A proline lodged within a helix marks this site on a SAM-dependent methyltransferase from Alphaproteobacteria. Around it lie leucines, a phenylalanine and several charged side chains, all facing a small helical binder.

The target sequence, possibly one domain of the protein, is: MTRESHLVGRHIFGADAAGYASARPHYPEALYAALAGALIPGADVFEIGPGTGQASRRLLAADVGSLTLVEPDPVLAGELAGLAGNVRVVNAPLEDAGLAAGAFDLGVAATSFHWVDASRGLPMVHNLLRPGGVWAMWWTVLHDPEEDLFSRAVLPLLKDAALPPSLRGPEQRHYSLWTGDRLAELRAAGFAHAQHQMHDMTVRMTAAEMRALYGTFSMVRRMEPKLRARVLDGIEAVGEQGFGGIIARRFRIPLFIARKARGAA

The starting binder is: SDEEKEFMILFALALAEGVIAMMKMNPEYSEKDEEEALKFLADFLKKKGYSDEEIEEAKKIFEEKVKELKEEMKQ

The two are predicted to dock like this:
């Protein structure tokens, strides 16, 4: 069964892409260190769904030879065009991006690949890599009621929200936490070697920062404006009263790394 | 409205979860802290325009949920 990838870009930022970027935690350096074998000076790199460019900027800081950004949202693509360096922005979904086969040493997707139909998208990214090239995808698990007390506390306020693809798995657990499924999809797409690492970071956030974070969630942004305001007010209030105004959040960051066989050519 | 009443109920439940989370993180948490959370619930809903009758209903929901969650903690 083939799924359209038009779900990439259905995430609604409203009018405040800068607010989105400032509300989301950064990816830890340990994650990029795990990519050090492929994220090297001179590498030809592509990124799927860069959003506001958090990972893009860090990739460029590694002195890569080129960076191609595939971003279906025209507003975000326009903002990404302002990045300095050897950057090419392709305003299209992956399926329509028209990238040259075998042209890349490294491909990444940061908190984005769940919007793509893996049965179609993973073979496409595999085809873009040179023999020996690397694919890496990861997510910050921002809401996890099974493991995080704040997520559990605010869960009632999110009861009837339309779930994003990243949370539509069994028991509404984050898509990237189903490690076996993600590895099987990589192997089915032709990658010779696929591995998983779990990274973590702890961030201390004020109740206002936590409100801002939840304001970036597609399920919250899609709410009617009055309901959205009430829900965000409630989330902030839980942080202030239930957690003392400063919330220590432990974010899990599943990283999947896979390699195209050198003999695949 | 039905949406406003539903929010009131869901907020009371969320704040109850927050109280239990604080109890798990802070061994000095007490019934006085629960009373403060209950007062906070009432003040918050009053600022949002809920009636005294609605606020009393929310307080009952909060208290019942806190009791339920405390029993679950003991297991």
């Amino acid at each position: 069964m083939t799924r359209e990838s038009h779900l990439v870009g259905r995430h609604i930022f409203g009018a405040d892409a800068a607010g989105y970027a400032s509300a989301r935690p950064h990816y830890p350096e340990a994650l990029y260190a795990a990519l050090a074998g492929a994220l090297i000076p001179g590498a030809d790199v592509f990124e799927i769904g860069p959003g506001t460019g958090q990972a893009s900027r860090r990739l460029l800081a590694a002195d890569v030879g080129s960076l191609t950004l595939v971003e279906p949202d025209p507003v975000l693509a326009g903002e990404l065009a302002g990045l300095a360096g050897n950057v090419r922005v392709v305003n299209a979904p992956l399926e329509d991006a028209g990238l040259a086969a075998g042209a890349f040493d490294l491909g990444v997707a940061a908190t984005s690949f769940h919007w793509v139909d893996a049965s179609r998208g993973l073979p496409m990214v595999h085809n873009l890599l040179r023999p020996g090239g690397v694919w890496a995808m990861w997510w910050t698990v921002l809401h996890d009621p099974e493991e995080d007390l704040f997520s559990r506390a605010v869960l009632p306020l999110l009861k009837d929200a339309a779930l994003p693809p990243s949370l539509r798995g069994p028991e509404q657990r984050h898509y990237s936490l189903w490690t076996g499924d993600r590895l099987a999809e990589l192997r089915a797409a032709g990658f010779a070697h696929a591995q998983h690492q779990m990274h973590d970071m702890t961030v201390r956030m004020t109740a206002a920062e936590m409100r801002a974070l939840y304001g970036t969630f597609s399920m919250v942004r899609r709410m009617e404006p009055k309901l959205r305001a009430r829900v965000l007010d409630g989330i902030e209030a839980v942080g202030e009263q239930g957690f003392g105004g400063i919330i220590a959040r432990r974010f899990r960051i599943p990283l999947f790394i896979a390699r195209k066989a050198r003999g695949a050519a | 409205s039905d949406e406003e009443k539903e929010f009131m109920i869901l907020f009371a439940l969320a704040l109850a979860e927050g109280v239990i989370a604080m109890m798990k993180m802070n061994p000095e948490y007490s019934e006085k802290d629960e009373e403060e959370a209950l007062k906070f619930l009432a003040d918050f809903l009053k600022k949002k325009g809920y009636s005294d009758e609605e606020i009393e209903e929310a307080k009952k929901i909060f208290e019942e949920k806190v009791k339920e969650l405390k029993e679950e903690m003991k297991q």

None of these binders has been made or tested, so every structure and outcome is computed. Residues numbered 75 or below belong to the binder, and higher numbers to the target. Each trial alters the parent, meaning the best design so far.

What does E17H do? E17, on the binder's first helix, forms a salt bridge with the target's R152 and rests against A153. Predicted affinity falls sharply, and the variant cannot be placed reliably on the target. Histidine is shorter and usually neutral, so losing the charge pair is the likely cause.

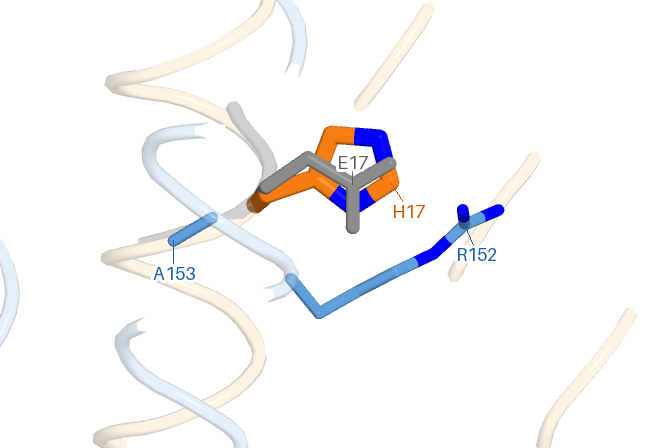
E17H near R152 and A153, with the old side chain gray, the new one orange and the target's residues blue. Each close-up shows one of several predicted models, with close polar atoms joined by dashes; the discussion ignores those that don't recur across predictions.

How does F7L + L10Q + K48R fare? F7 lies against L157 and R230, L10 against P156 and K159, and K48, on the second helix, pairs with D233. The variant underperforms badly in silico, with no trustworthy binding geometry. Trading an aromatic ring for leucine may thin the packing, but the three effects cannot be separated.

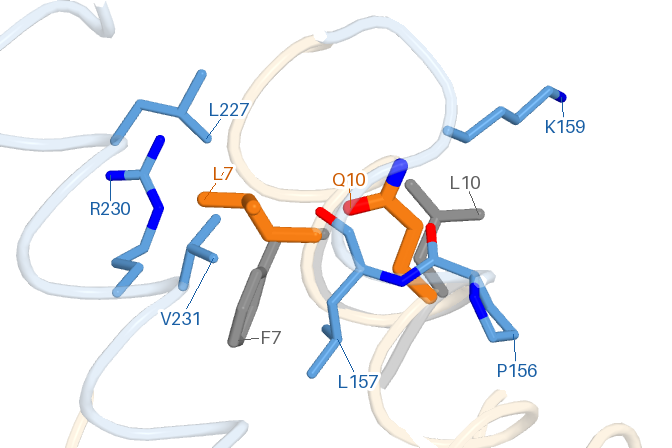
F7L and L10Q, laid onto the parent's pose, near P156, L157, K159 and R230.

What follows from E6D + A37L? E6 sits near the like-charged D160, while A37, on the second helix, only grazes Q241. Predicted affinity is higher, and this becomes the parent. D6 is still near D160, but L37 now leans on Q241. Meanwhile L15 shifts from Q241 to V238, and M22 leaves F243. The longer leucine plausibly fills spare room, though neither substitution is tried alone.

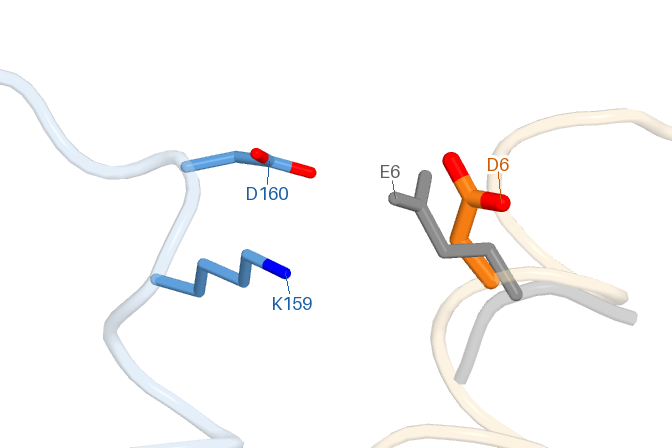
E6D beside the target's K159 and D160.

Next comes D6R + E17Y + F44Y: what is its effect? D6 neighbors D160, E17 pairs with R152, and F44 covers D233 and A237. The modelled interaction gets much weaker. R6 finds no lasting partner, Y17 touches R152 and A153 without a salt bridge, and Y44 merely skims the surface. Elsewhere, E4 loses its salt bridge to R230 and K48 its packing against D233. The missing charge pairs and looser fit probably both contribute.

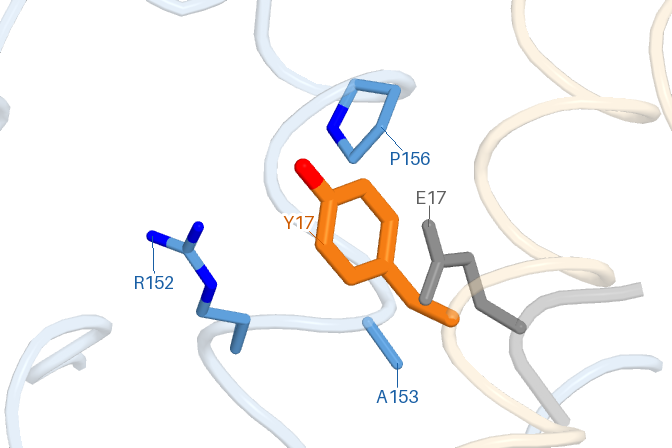
E17Y with the target's R152, A153 and P156.

What about L15N + A21L? L15 contacts V238, and the small A21 sits against L149 and F243. Predicted affinity is far lower, and no dependable complex emerges. Asparagine puts a polar group beside a valine, while leucine may need more space than position 21 offers. Either could be responsible.

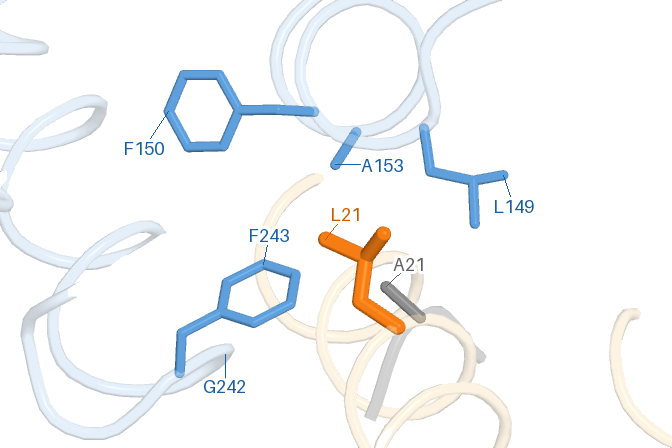
A21L among the target's L149, F150, A153 and F243.

How does K48H compare with the parent? K48 lies along D233 and forms a salt bridge with it. This variant underperforms by a wide margin in silico. H48 gives up the salt bridge, yet hydrogen-bonds to D233 and has both packing and a backbone hydrogen bond with R230. These reasonable-looking contacts do not explain so large a drop.

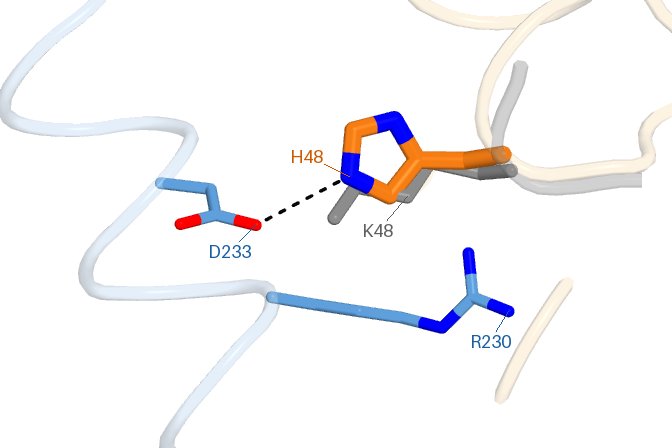
K48H next to the target's R230 and D233.

Where does L10F + F40I lead? In this parent L10 touches P156, L157 and K159, and F40 spans A237 and Q241. Predicted affinity drops steeply, leaving the binder's placement uncertain. A ring may be too bulky at position 10, and branched isoleucine may not replace the broad face of F40.

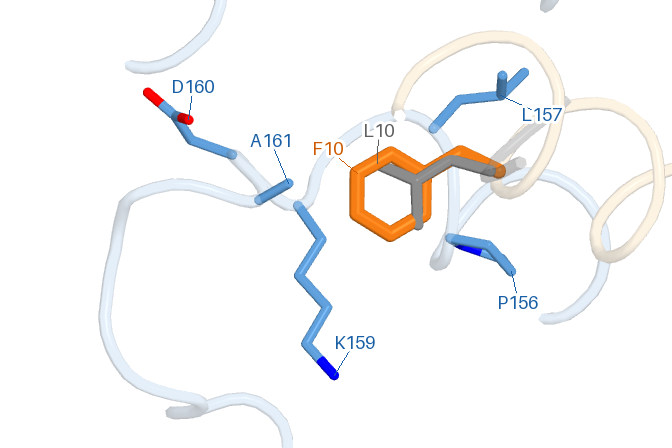
L10F near the target's P156, L157, K159 and D160.

What happens with A21F + F44V? A21 meets L149 and F243, and F44 lies over D233 and A237. Again the modelled interaction is much weaker, without a credible docked structure. Position 21 has now been enlarged twice with the same result, which suggests a tight space, although valine could also leave a gap at position 44.

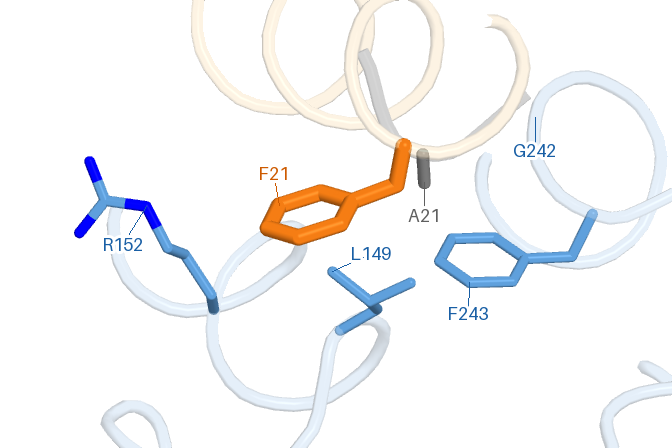
A21F, overlaid on the parent's pose, with L149, R152, G242 and F243.

And L10A + L15V + K48F? L10 rests on P156, L157 and K159, L15 on V238, and K48 pairs with D233. Predicted affinity is essentially unchanged, and the parent stays. A10 still meets P156 and L157, V15 hardly reaches V238, and F48 lies against R230 and D233. Neither leucine nor the K48 salt bridge seems indispensable, though gains may be offsetting losses.

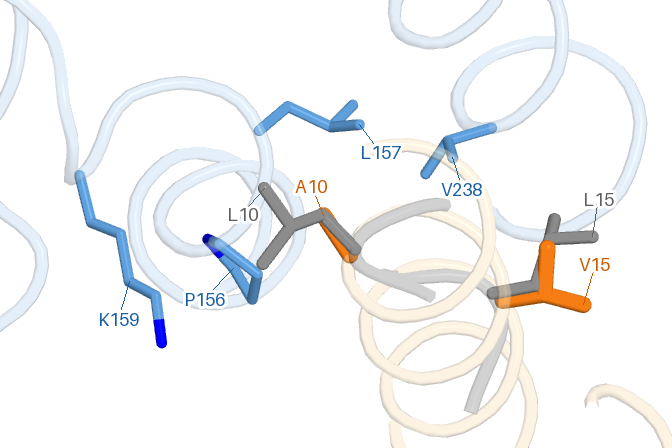
L10A and L15V with the target's P156, L157, K159 and V238.

What is the result of E4D + K24Q + K48M? E4 both lies against R230 and pairs with its charge, K24 touches L149, and K48 pairs with D233. Predicted affinity is lower. D4 keeps the salt bridge but not the packing, Q24 still touches L149, and M48 trades D233 for R230. Reduced contact at positions 4 and 48 may account for the decline.

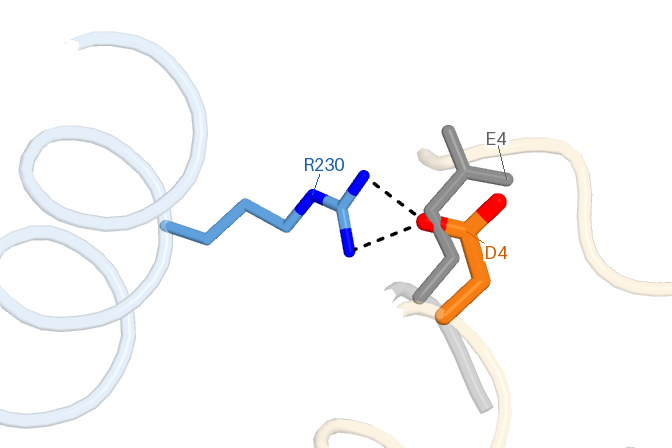
E4D beside the target's R230.

How does L13F + F40L + K48R perform? L13 sits on P156, F40 on A237 and Q241, and K48 against D233. It falls far short of the parent in silico, and its binding mode is unresolved. Arginine preserves the charge, so shape may be the problem. Both the loss of the F40 ring and K48R have appeared in earlier poor variants, but never alone.

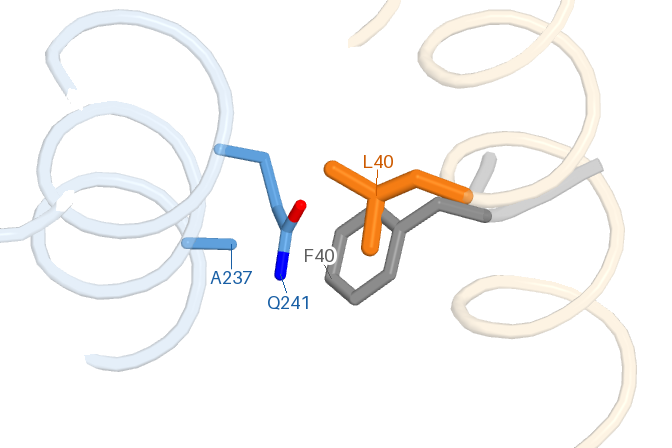
F40L near the target's A237 and Q241.

What does E4Q + M22S bring? E4 pairs with R230, and M22 rests against G242. The modelled interaction gets weaker. Q4 only brushes R230, while S22 hydrogen-bonds to the backbone of G242. That new bond apparently does not make up for losing a salt bridge and the methionine's packing.

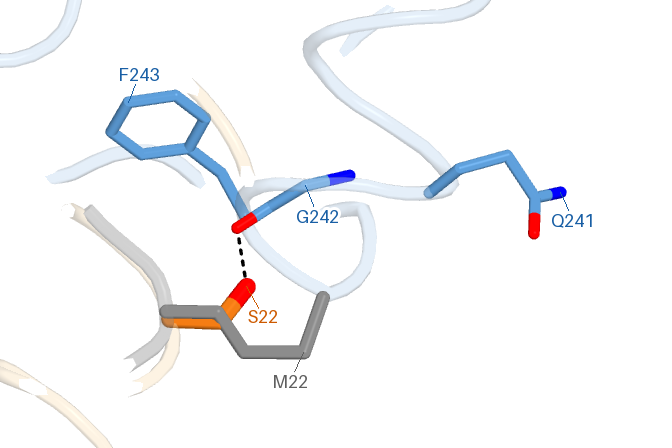
M22S with the target's Q241, G242 and F243.

What if the substitutions are E4W + G18N? E4 holds R230 through charge and packing, and G18 makes only faint contact with A153 and G242. Predicted affinity falls a long way. W4 scarcely meets R230, and N18 presses against V238 and G242. A14 gains P156, while L15 loses V238. The lost salt bridge is one likely cost, and asparagine may also crowd the space between binder and target.

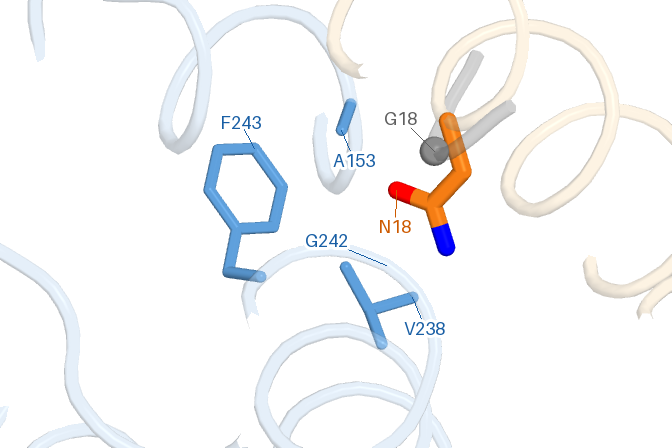
G18N among the target's A153, V238, G242 and F243.

How does L10F + F11S + L13Q turn out? L10 and L13 both touch P156, with L10 also reaching L157 and K159. F11 spans L157, G234 and A237. The variant underperforms heavily in silico and settles into no convincing position. Glycine and alanine leave room for a large ring, which serine probably cannot fill, although the other substitutions may share the blame.

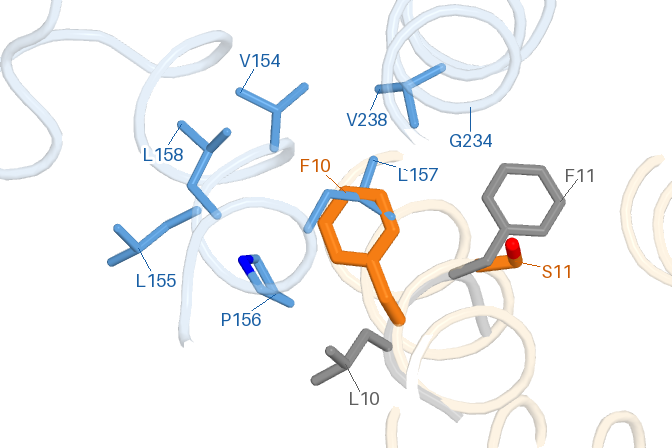
F11S and L10F, superposed on the parent's pose, near P156, L157, G234 and V238.

What comes of L10Y + A14V? L10 lies across P156, L157 and K159, and A14 sits against L157. Predicted affinity is much lower, with no reliable model of the complex. Both substitutions add bulk where the helix already lies close to the target, so crowding is a reasonable guess. Valine also suits a helix less well than alanine.

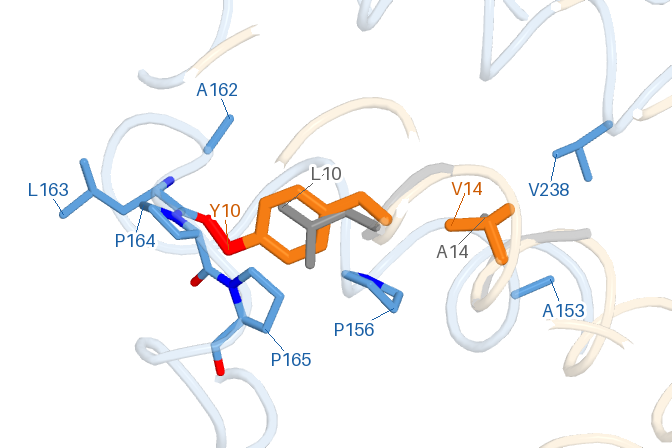
L10Y and A14V with target residues including A153, P156 and V238.

What does L10N do on its own? The leucine offers only nonpolar contact to P156, L157 and K159. Predicted affinity rises, and the variant becomes the parent. N10 keeps the packing against P156 and L157 and adds hydrogen bonds to K159 and the P156 backbone. A compact amide seems to satisfy polar groups that leucine could only cover. The longer glutamine appeared here in a poor variant, but alongside other substitutions.

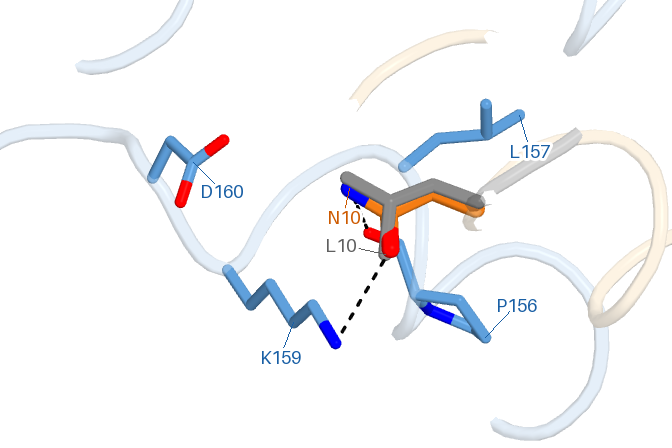
L10N beside the target's P156, L157, K159 and D160.

What about D6P + L13E + G18A? D6 lies near the like-charged D160, L13 rests on P156, and G18 just skims A153 and G242. This variant outperforms the parent in silico and replaces it. E13 keeps P156 and forms a salt bridge with K159, while P6 and A18 make only light contact. A14 gains P156 and E17 packs against R152, though L15 loses V238. The new charge pair, relief of repulsion near D160 and alanine's preference for helices could all help.

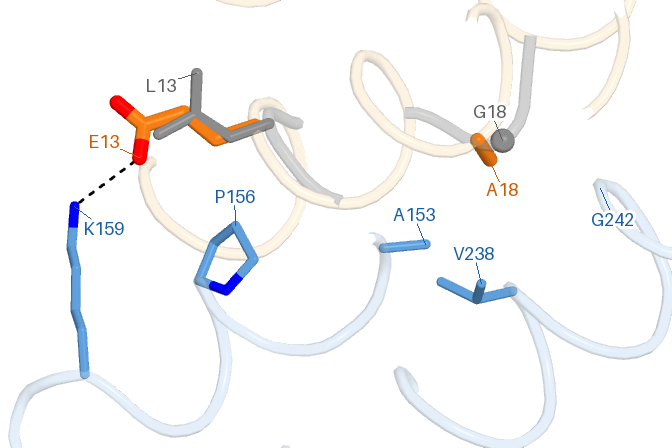
L13E and G18A with the target's A153, P156, K159, V238 and G242.

How does E4V + F7L + E17A fare? E4 pairs with R230, and F7 lies against L157, R230 and V231. E17 pairs with R152 while touching A153 and P156. The modelled interaction gets far weaker, and the binder has no well-defined position. Removing both acidic partners of the arginines along with an aromatic ring probably strips away too much.

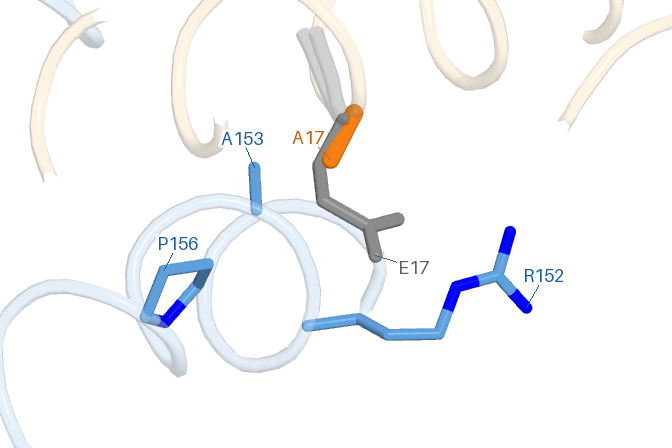
E17A near the target's R152, A153 and P156.

The best design overall is the parent formed by D6P + L13E + G18A. Relative to the start it carries E6P + L10N + L13E + G18A + A37L, with much higher predicted affinity and a confidently modelled interface.

Its sequence is: SDEEKPFMINFAEALAEAVIAMMKMNPEYSEKDEEELLKFLADFLKKKGYSDEEIEEAKKIFEEKVKELKEEMKQ

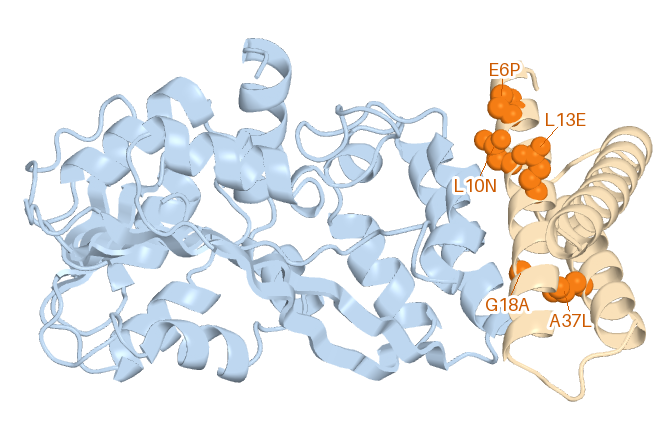
The whole final complex, with the target pale blue, the binder pale orange and side chains that differ from the start as orange spheres.

The predictions favor a nonpolar center bordered by well-matched polar groups. In that center, the binder's F7 and F11 meet the target's L157, F40 and F44 cover A237, L37 rests on Q241, and M25 meets L149 and F243. Every variant that replaces one of these phenylalanines does much worse in silico, though always with other substitutions present. Small side chains appear to suit positions 14, 18 and 21.

Along the border, the predictions favor glutamates at 4, 13 and 17, facing the target's R230, K159 and R152, and asparagine at 10 to hydrogen-bond with K159. Single substitutions give the firmest support to E17 and N10. K48 pairs with D233 and, like the binder's Y50, also engages R230. Phenylalanine at 48 is tolerated in one combination, but histidine alone is strongly disfavored. The models argue against aromatic rings at 10, added bulk at 14 or 21, smaller replacements for the phenylalanines, and removing the negative charge at 4 or 17.